# A nanobody against a bacterial GIY-YIG domain-containing protein

The starting design is a nanobody that lies across a strand of its target, a bacterial GIY-YIG domain-containing protein, and reaches the neighboring helices and loops.

Target: MKVFVYIVKCVDNSLYTGISKNLKNRLWQHNNSKLVAKSLRGKLPVVLVYSETHKTMGEALKRESEIKSWRREKKLKLINSLH

Starting nanobody: QVQLQESGGGLVQPGGSLRLSCAASGFPFKKYNMYWVRQAPEKGLEWVSTIDSILGFTYYADSVKGRFTVSRDNAKNTLYLQMNSLKPEDAAQYYCAKDNFYSVKPAFDYRGQGTQVTVSS

Modelled complex:
């Protein structure tokens, strides 16, 4: 099983952390449908800036919670580690 | 040093097509999200399109959806914008831009000199 933990950047330059088994579909939902996360309404479009995979939903949820607890600068360090 | 050079602009009739190119150097192009933005006279910058570096997803402003297509060629360090069904309101200076995640402002701090698109009736 493959579960994505991802970060998107919103139009206001804010960062949102999410989780999905199908990242392509989830990003489409955020940008094109009423299934967008409530906190992202008014901040569209969102653009993918980071993703990582985990073998289980439990591992992914733990990681998502960890990243969500970080200040913006720490999230940016994670994003920039790919560069 | 980051360098971005736009080309392919010109004069076109309404309903016509143009293909813009953006040649990039001085940074690892394939690792960065890339943007097209435009500016009409006496207006601010308007976001047009983005292509991400993670999965290659494309993103468009509502005003251009279905008419414009962004793409990239990482082997050539080149970003493209195919513009179809052009309208007078698309006339602008078009810029490509490299993402900058460190700014609290929109991430259009690195852009080229631009290429002019003119649509005449």
């Amino acid at each position: 099983m493959k579960v994505f933990v991802y970060i998107v950047k919103c139009v206001d330059n804010s960062l949102y952390t999410g989780i999905s088994k199908n990242l392509k579909n989830r990003l489409w939902q955020h940008n094109n449908s009423k299934l967008v996360a409530k906190s992202l309404r008014g901040k569209l479009p969102v653009v993918l800036v980071y993703s990582e995979t985990h073998k289980t939903m439990g591992e992914a949820l733990k990681r998502e919670s960890e990243i969500k607890s970080w200040r913006r600068e720490k999230k940016l360090k994670l994003i920039n580690s790919l560069h | 040093q980051v360098q971005l050079q736009e080309s392919g602009g010109g004069l076109v009739q309404p309903g016509g097509s143009l293909r813009l190119s953006c040649a990039a150097s001085g940074f690892p192009f394939k690792k960065y999200n890339m943007y097209w933005v435009r500016q009409a006279p006496e207006k601010g910058l308007e976001w047009v399109s983005t292509i991400d570096s993670i999965l290659g997803f494309t993103y468009y402003a509502d005003s251009v959806k279905g008419r414009f297509t962004v793409s990239r060629d990482n082997a050539k360090n080149t970003l493209y914008l195919q513009m179809n069904s052009l309208k007078p309101e698309d006339a602008a200076q078009y810029y490509c831009a490299k993402d900058n995640f460190y700014s609290v402002k929109p991430a259009f701090d690195y852009r080229g000199q631009g290429t002019q698109v003119t649509v005449s009736s």

Numbering is sequential along each chain, and mutations always belong to the binder. CDR2 covers the hydrophobic target strand V47–V49 and target helix residues L23, K24 and L27. CDR3 meets target K9, N13, I79, N80 and H83, while CDR1 reaches target L48 and H83. All structures and outcomes here are computed predictions, and real binding may differ.

## CDR2 and the target strand

Y59->D is evaluated for binding, and the prediction is strongly unfavorable. The tyrosine rests on target V47 and hydrogen-bonds to the target L48 backbone. Aspartate is probably too short and too charged to do either job, and no reliable binding pose emerges.

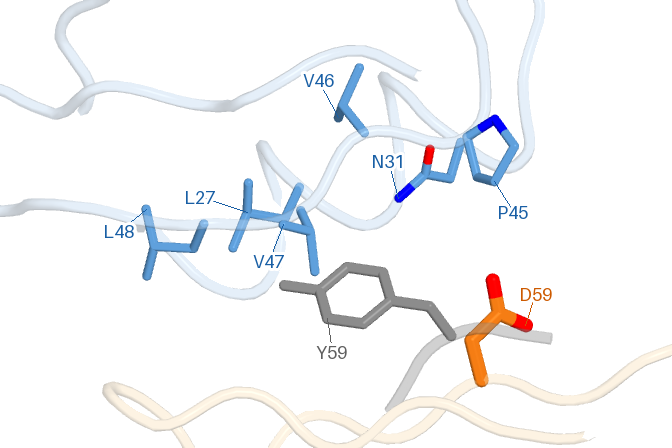
Y59->D near target V47 and L48, with the old side chain gray, the new one orange and target residues blue. In every panel, a dashed line is a polar contact in that particular model; a bond that most other predictions lack is treated as absent in the text.

After I54->V, the binder is predicted to hold on more tightly, and this variant becomes the current lead. Valine keeps the contacts with target L48 and V49 and adds target Y50. Being one carbon smaller, it may settle more easily against the strand.

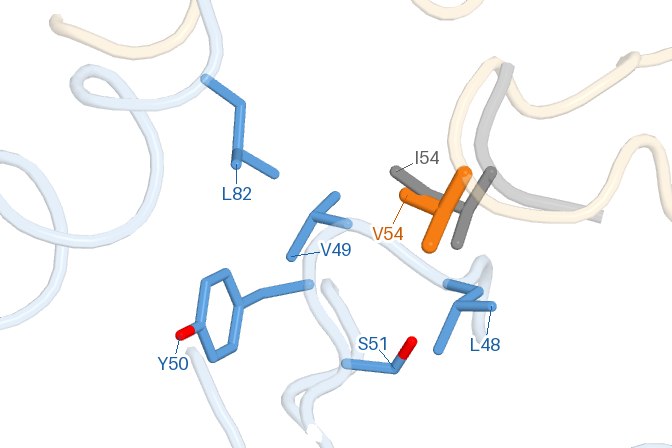
I54->V beside target L48, V49 and Y50.

## CDR3 and CDR2 on either side of the strand

Think of F101->L + S103->N as a predicted upgrade, and both are carried forward. F101 lies against target I79 and H83, whereas leucine only grazes the surface around target V49, L76 and I79. Position 103 trades a backbone hydrogen bond to target N13 for a faint touch. These lighter contacts do not explain the gain.

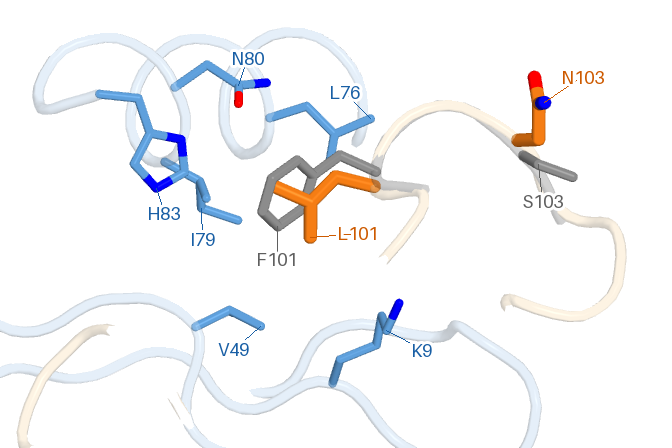
F101->L + S103->N with target V49, I79 and H83.

For D52->Y + Y59->R, the computed verdict is strongly unfavorable. In the current lead, D52 sits against target L48 and Y59 bonds to that residue's backbone. The variant has no dependable pose, perhaps because added bulk and altered charge disrupt this fit.

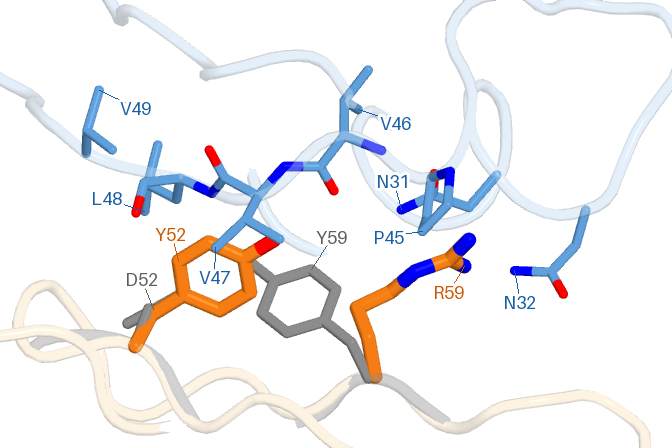
D52->Y + Y59->R laid onto the earlier pose, near target V47 and L48.

With L101->W, the modelled grip is looser than the current lead's. Tryptophan replaces leucine's glancing contacts with packing against target I79, N80 and H83, much like the original phenylalanine. A large ring may fit this site less well, even though it touches more firmly.

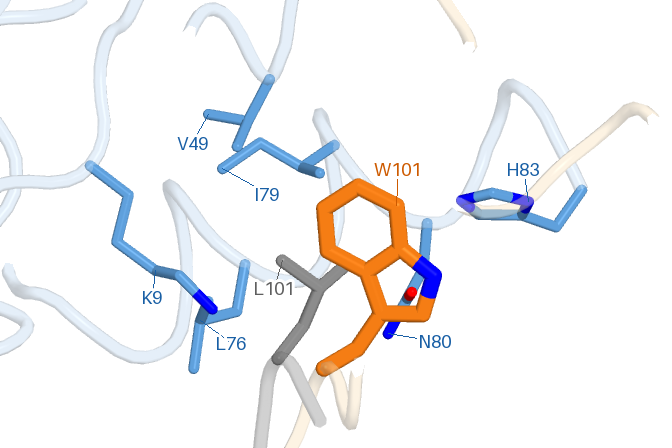
L101->W beside target I79, N80 and H83.

L55->M + V104->R is an expected upgrade, and both join the current lead. Methionine keeps leucine's contact with target L48 but leaves target L23. Position 104 loses its backbone hydrogen bond to target N13 and puts a positive charge near target R72. Since like charges repel, the contacts leave this gain unexplained.

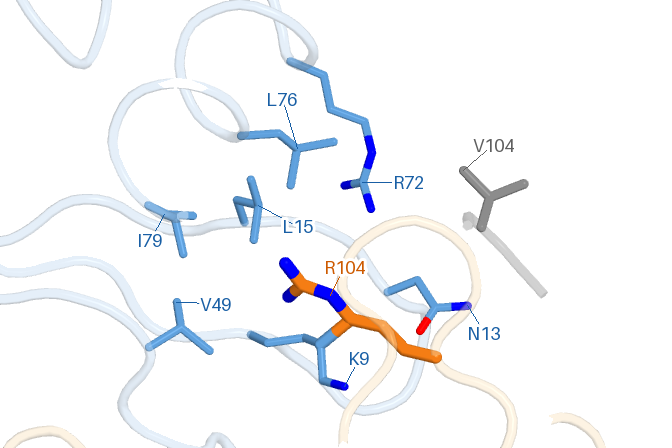
V104->R near target N13 and R72, with the old binder laid onto the new pose.

The prediction for M55->P + L101->V is strongly unfavorable. M55 and L101 rest on target L48 and V49 respectively, and the variant cannot be placed with confidence. Proline may distort CDR2, or valine may be too short for the site.

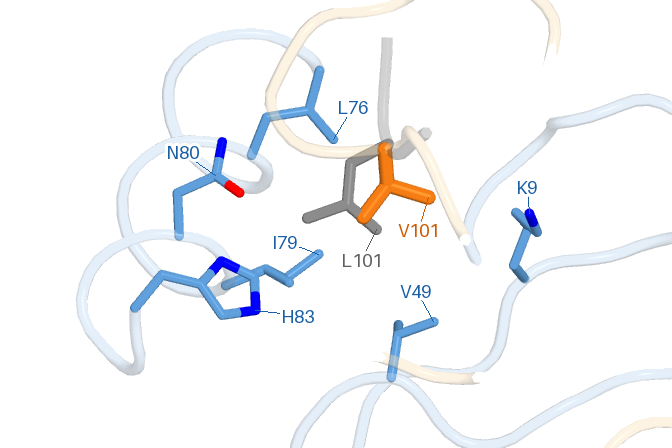
L101->V laid onto the earlier pose, near target V49 and L76.

After D52->G + L101->V, the binder is expected to hold on far more loosely. Glycine gives up target L48, and binder N33 loses its hydrogen bond to that residue's backbone. V101 exchanges target V49 for target L76 and a backbone hydrogen bond to target R72, while M55 gains target F4 and L23. The new contacts apparently cannot replace those along the strand.

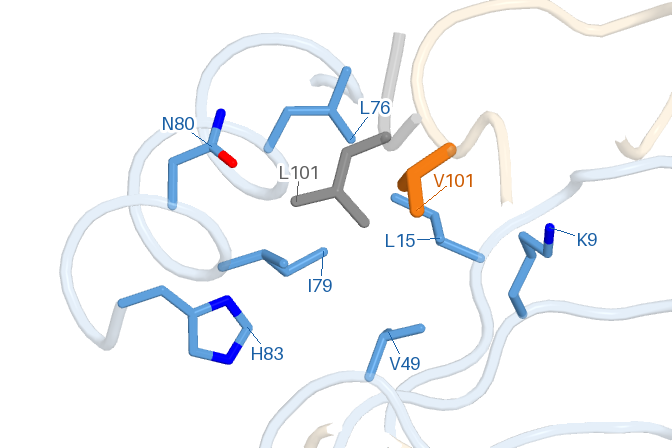
L101->V among target V49, L76 and I79.

Count Y35->L + D52->I as a large predicted downgrade. Y35 hydrogen-bonds to target K9, which a leucine side chain cannot do, and branched isoleucine may fit poorly where D52 meets target L48. No trustworthy pose is available to check either idea.

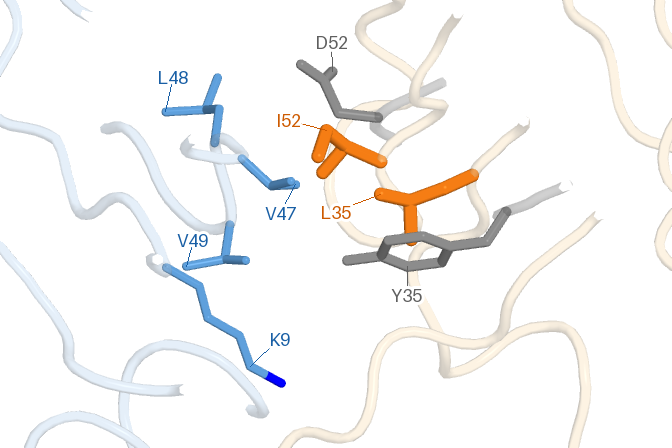
Y35->L + D52->I near target K9 and L48.

## The rim and the hydrophobic patch

A107->G + F108->Y receives a favorable prediction, and both are kept. Neither position touches the target steadily, before or after. Elsewhere, binder N100 gains a hydrogen bond to target N13, and L101 gains packing against target K9 and L76. The pair may work indirectly, by reshaping CDR3.

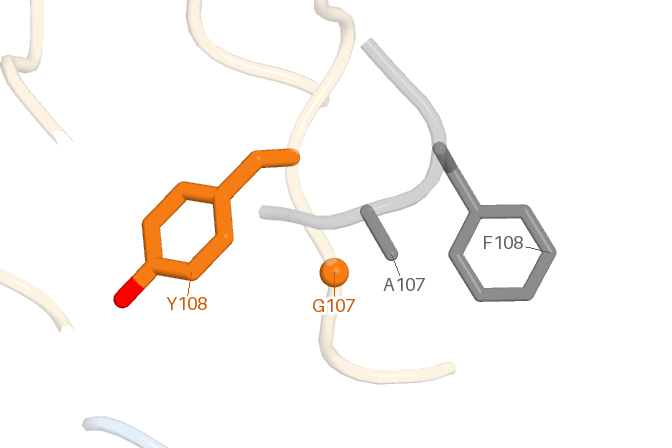
A107->G + F108->Y, with the old binder laid onto the new pose and no target residue close enough to draw.

With T50->N + F57->Y, the predicted hold is far weaker than the current lead's. T50 contacts target V47, and F57 nestles among target L23, K24, L27 and L48. Both mutations add polarity against a largely nonpolar surface, a plausible reason why no convincing pose appears.

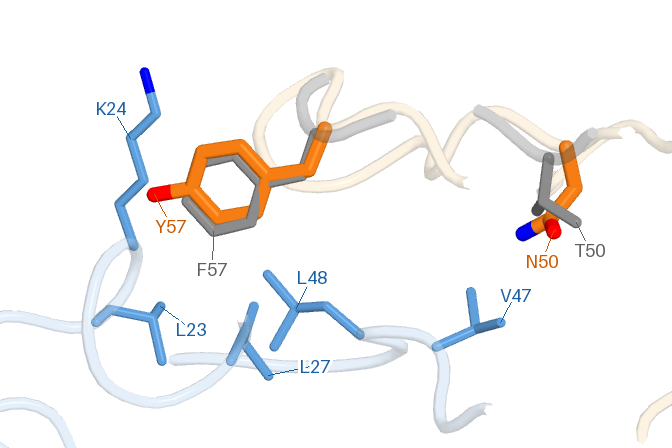
T50->N + F57->Y beside target L23, L27 and V47.

Think of K31->R + K105->G as neutral for predicted binding, so the current lead stays. R31 still touches target H83 but loses the hydrogen bond to its backbone. Positions 105 and 100 lose hydrogen bonds to target N13, and Y59 leaves target L27. In possible compensation, the backbones of L101 and G107 bond to target N13 and K9 respectively, and R104 no longer sits close to target R72.

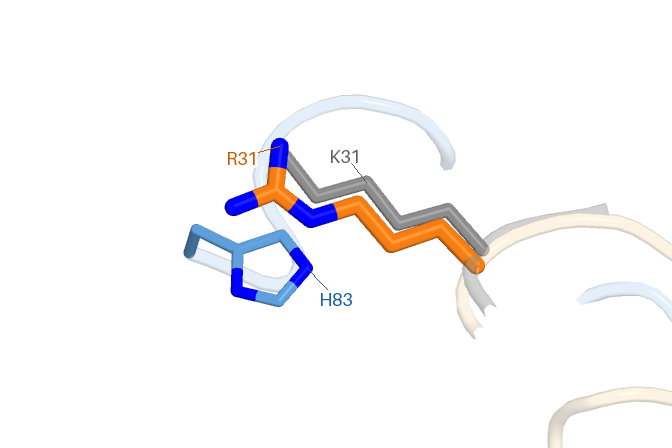
K31->R beside target H83.

For D52->Y + L101->W, the computed call is strongly unfavorable. D52 meets target L48, while L101 now fits among target K9, V49, L76 and I79 and bonds through its backbone to target R72. Large rings may crowd both sites, and the variant finds no reliable placement.

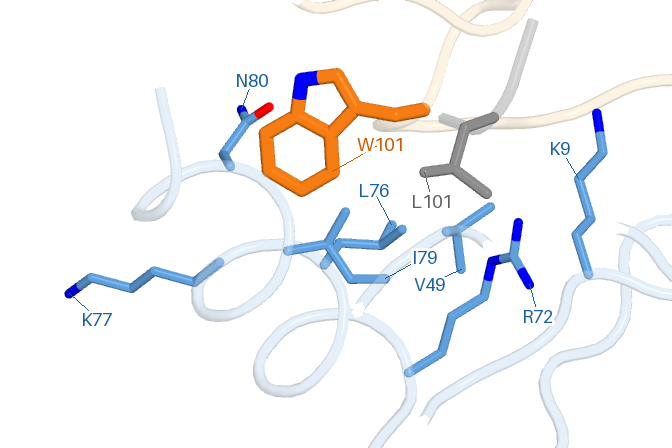
L101->W laid onto the earlier pose, among target K9, V49, L76 and I79.

After P28->T + P106->S, the modelled hold is about as tight as the current lead's, and neither is kept. Position 28 has no steady contact either way, and serine drops proline's contact with target D12. N100 and K105 lose bonds to target N13 and Y59 leaves target L27, while G107 gains a backbone bond to target K9. This edge seems tolerant of rearrangement.

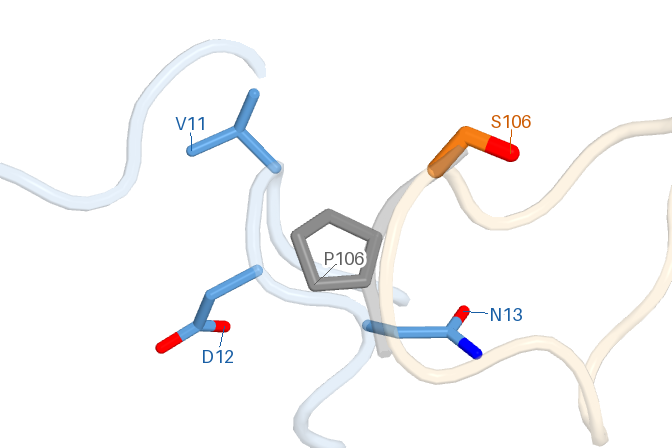
P106->S near target V11, D12 and N13.

## Aromatic and charged side chains across the interface

Y59->V + R104->H amounts to a large predicted downgrade. Y59 lies against target L27 and V47, and valine cannot reproduce its hydrogen bond to the target L48 backbone. R104, though near target R72, now forms a salt bridge with target E73 that mostly neutral histidine would struggle to keep. Either loss could explain the lack of a credible pose.

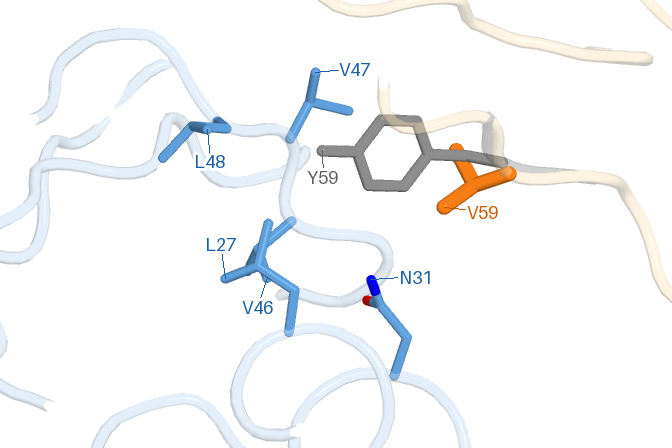
Y59->V laid onto the earlier pose, near target L27, V47 and L48.

The prediction for D99->Y + Y102->L is strongly unfavorable. D99 forms a salt bridge with target K9, and Y102 leans on target L76 and N80, hydrogen-bonding to the latter. The mutations remove the charge and the hydroxyl behind these bonds, and the pose becomes uncertain.

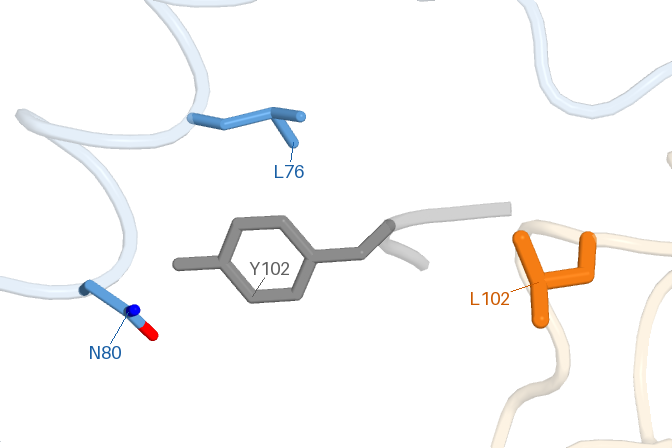
Y102->L laid onto the earlier pose, beside target L76 and N80.

After D52->Y + R104->A, the expected grip is far looser. Tyrosine may crowd target L48 where aspartate fits, and alanine cannot pair with target E73. As in the other variants carrying Y52, no dependable pose results.

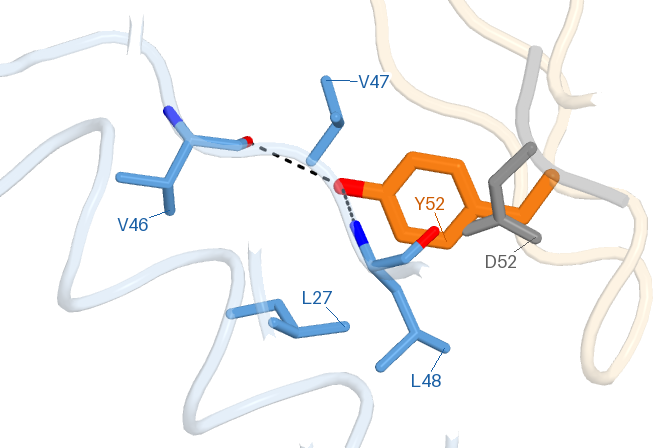
D52->Y near target L27, V47 and L48.

Regard Y35->L + D52->R as a large computed downgrade. It removes the hydroxyl that bonds to target K9 and substitutes a long cation for the small side chain beside target L48. The binder cannot be placed reliably, and either mutation could be responsible.

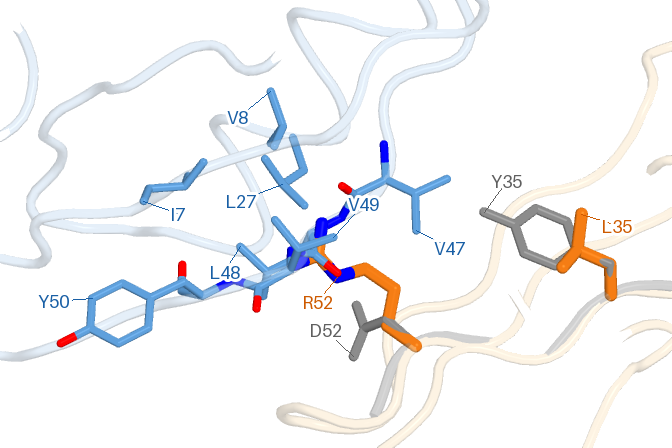
Y35->L + D52->R laid onto the earlier pose, near target V47, L48 and V49.

V54->I + F57->L draws a strongly unfavorable prediction. Isoleucine touches the same strand residues as valine, although valine fared better in the earlier direct comparison. L57 keeps target K24 and L27 but loses target L23 and L48, and Y59 also leaves target L27. Leucine probably covers this patch less fully than the ring does.

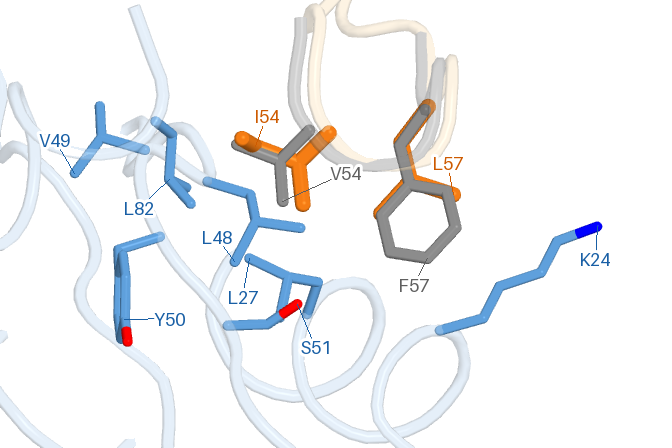
V54->I + F57->L with target K24, L27, L48 and Y50.

## The whole interface

The best design combines I54->V + L55->M + F101->L + S103->N + V104->R + A107->G + F108->Y. It is predicted to bind far better than the start, and its interface is modelled with confidence.

Final nanobody: QVQLQESGGGLVQPGGSLRLSCAASGFPFKKYNMYWVRQAPEKGLEWVSTIDSVMGFTYYADSVKGRFTVSRDNAKNTLYLQMNSLKPEDAAQYYCAKDNLYNRKPGYDYRGQGTQVTVSS

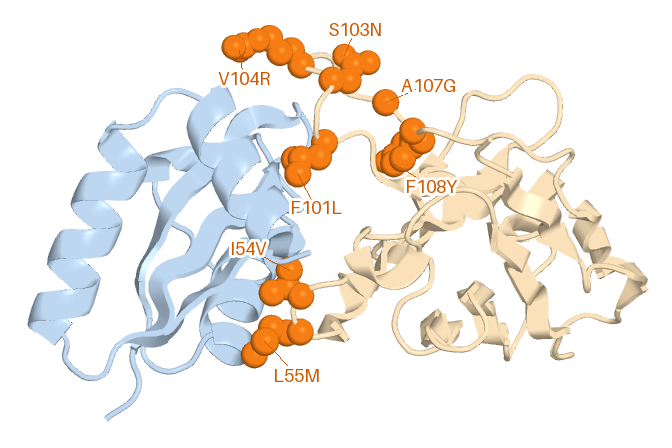
The final complex, with the target pale blue, the binder pale orange and side chains that differ from the start as orange spheres.

The predictions favor a binder that covers the target strand V47–Y50 and the adjacent helix with close nonpolar packing: compact V54, flexible M55 and aromatic F57 and Y59. Binder N33 and Y59 add hydrogen bonds to the target L48 backbone. Small D52 appears worth keeping, since every variant replacing it fares far worse, although each also carries another mutation.

Across the strand, the predictions favor leucine over tryptophan at binder position 101. They also favor designs that retain polar partners: Y35 and D99 for target K9, Y102 for target N80 and R104 for target E73. Binder positions 28, 31, 105 and 106 tolerate the substitutions tried. The changes to avoid are losing the tyrosine at 59, putting a bulky ring at 101 and, on the less direct evidence of paired mutations, enlarging 52, placing proline at 55 or adding polarity at 50 and 57.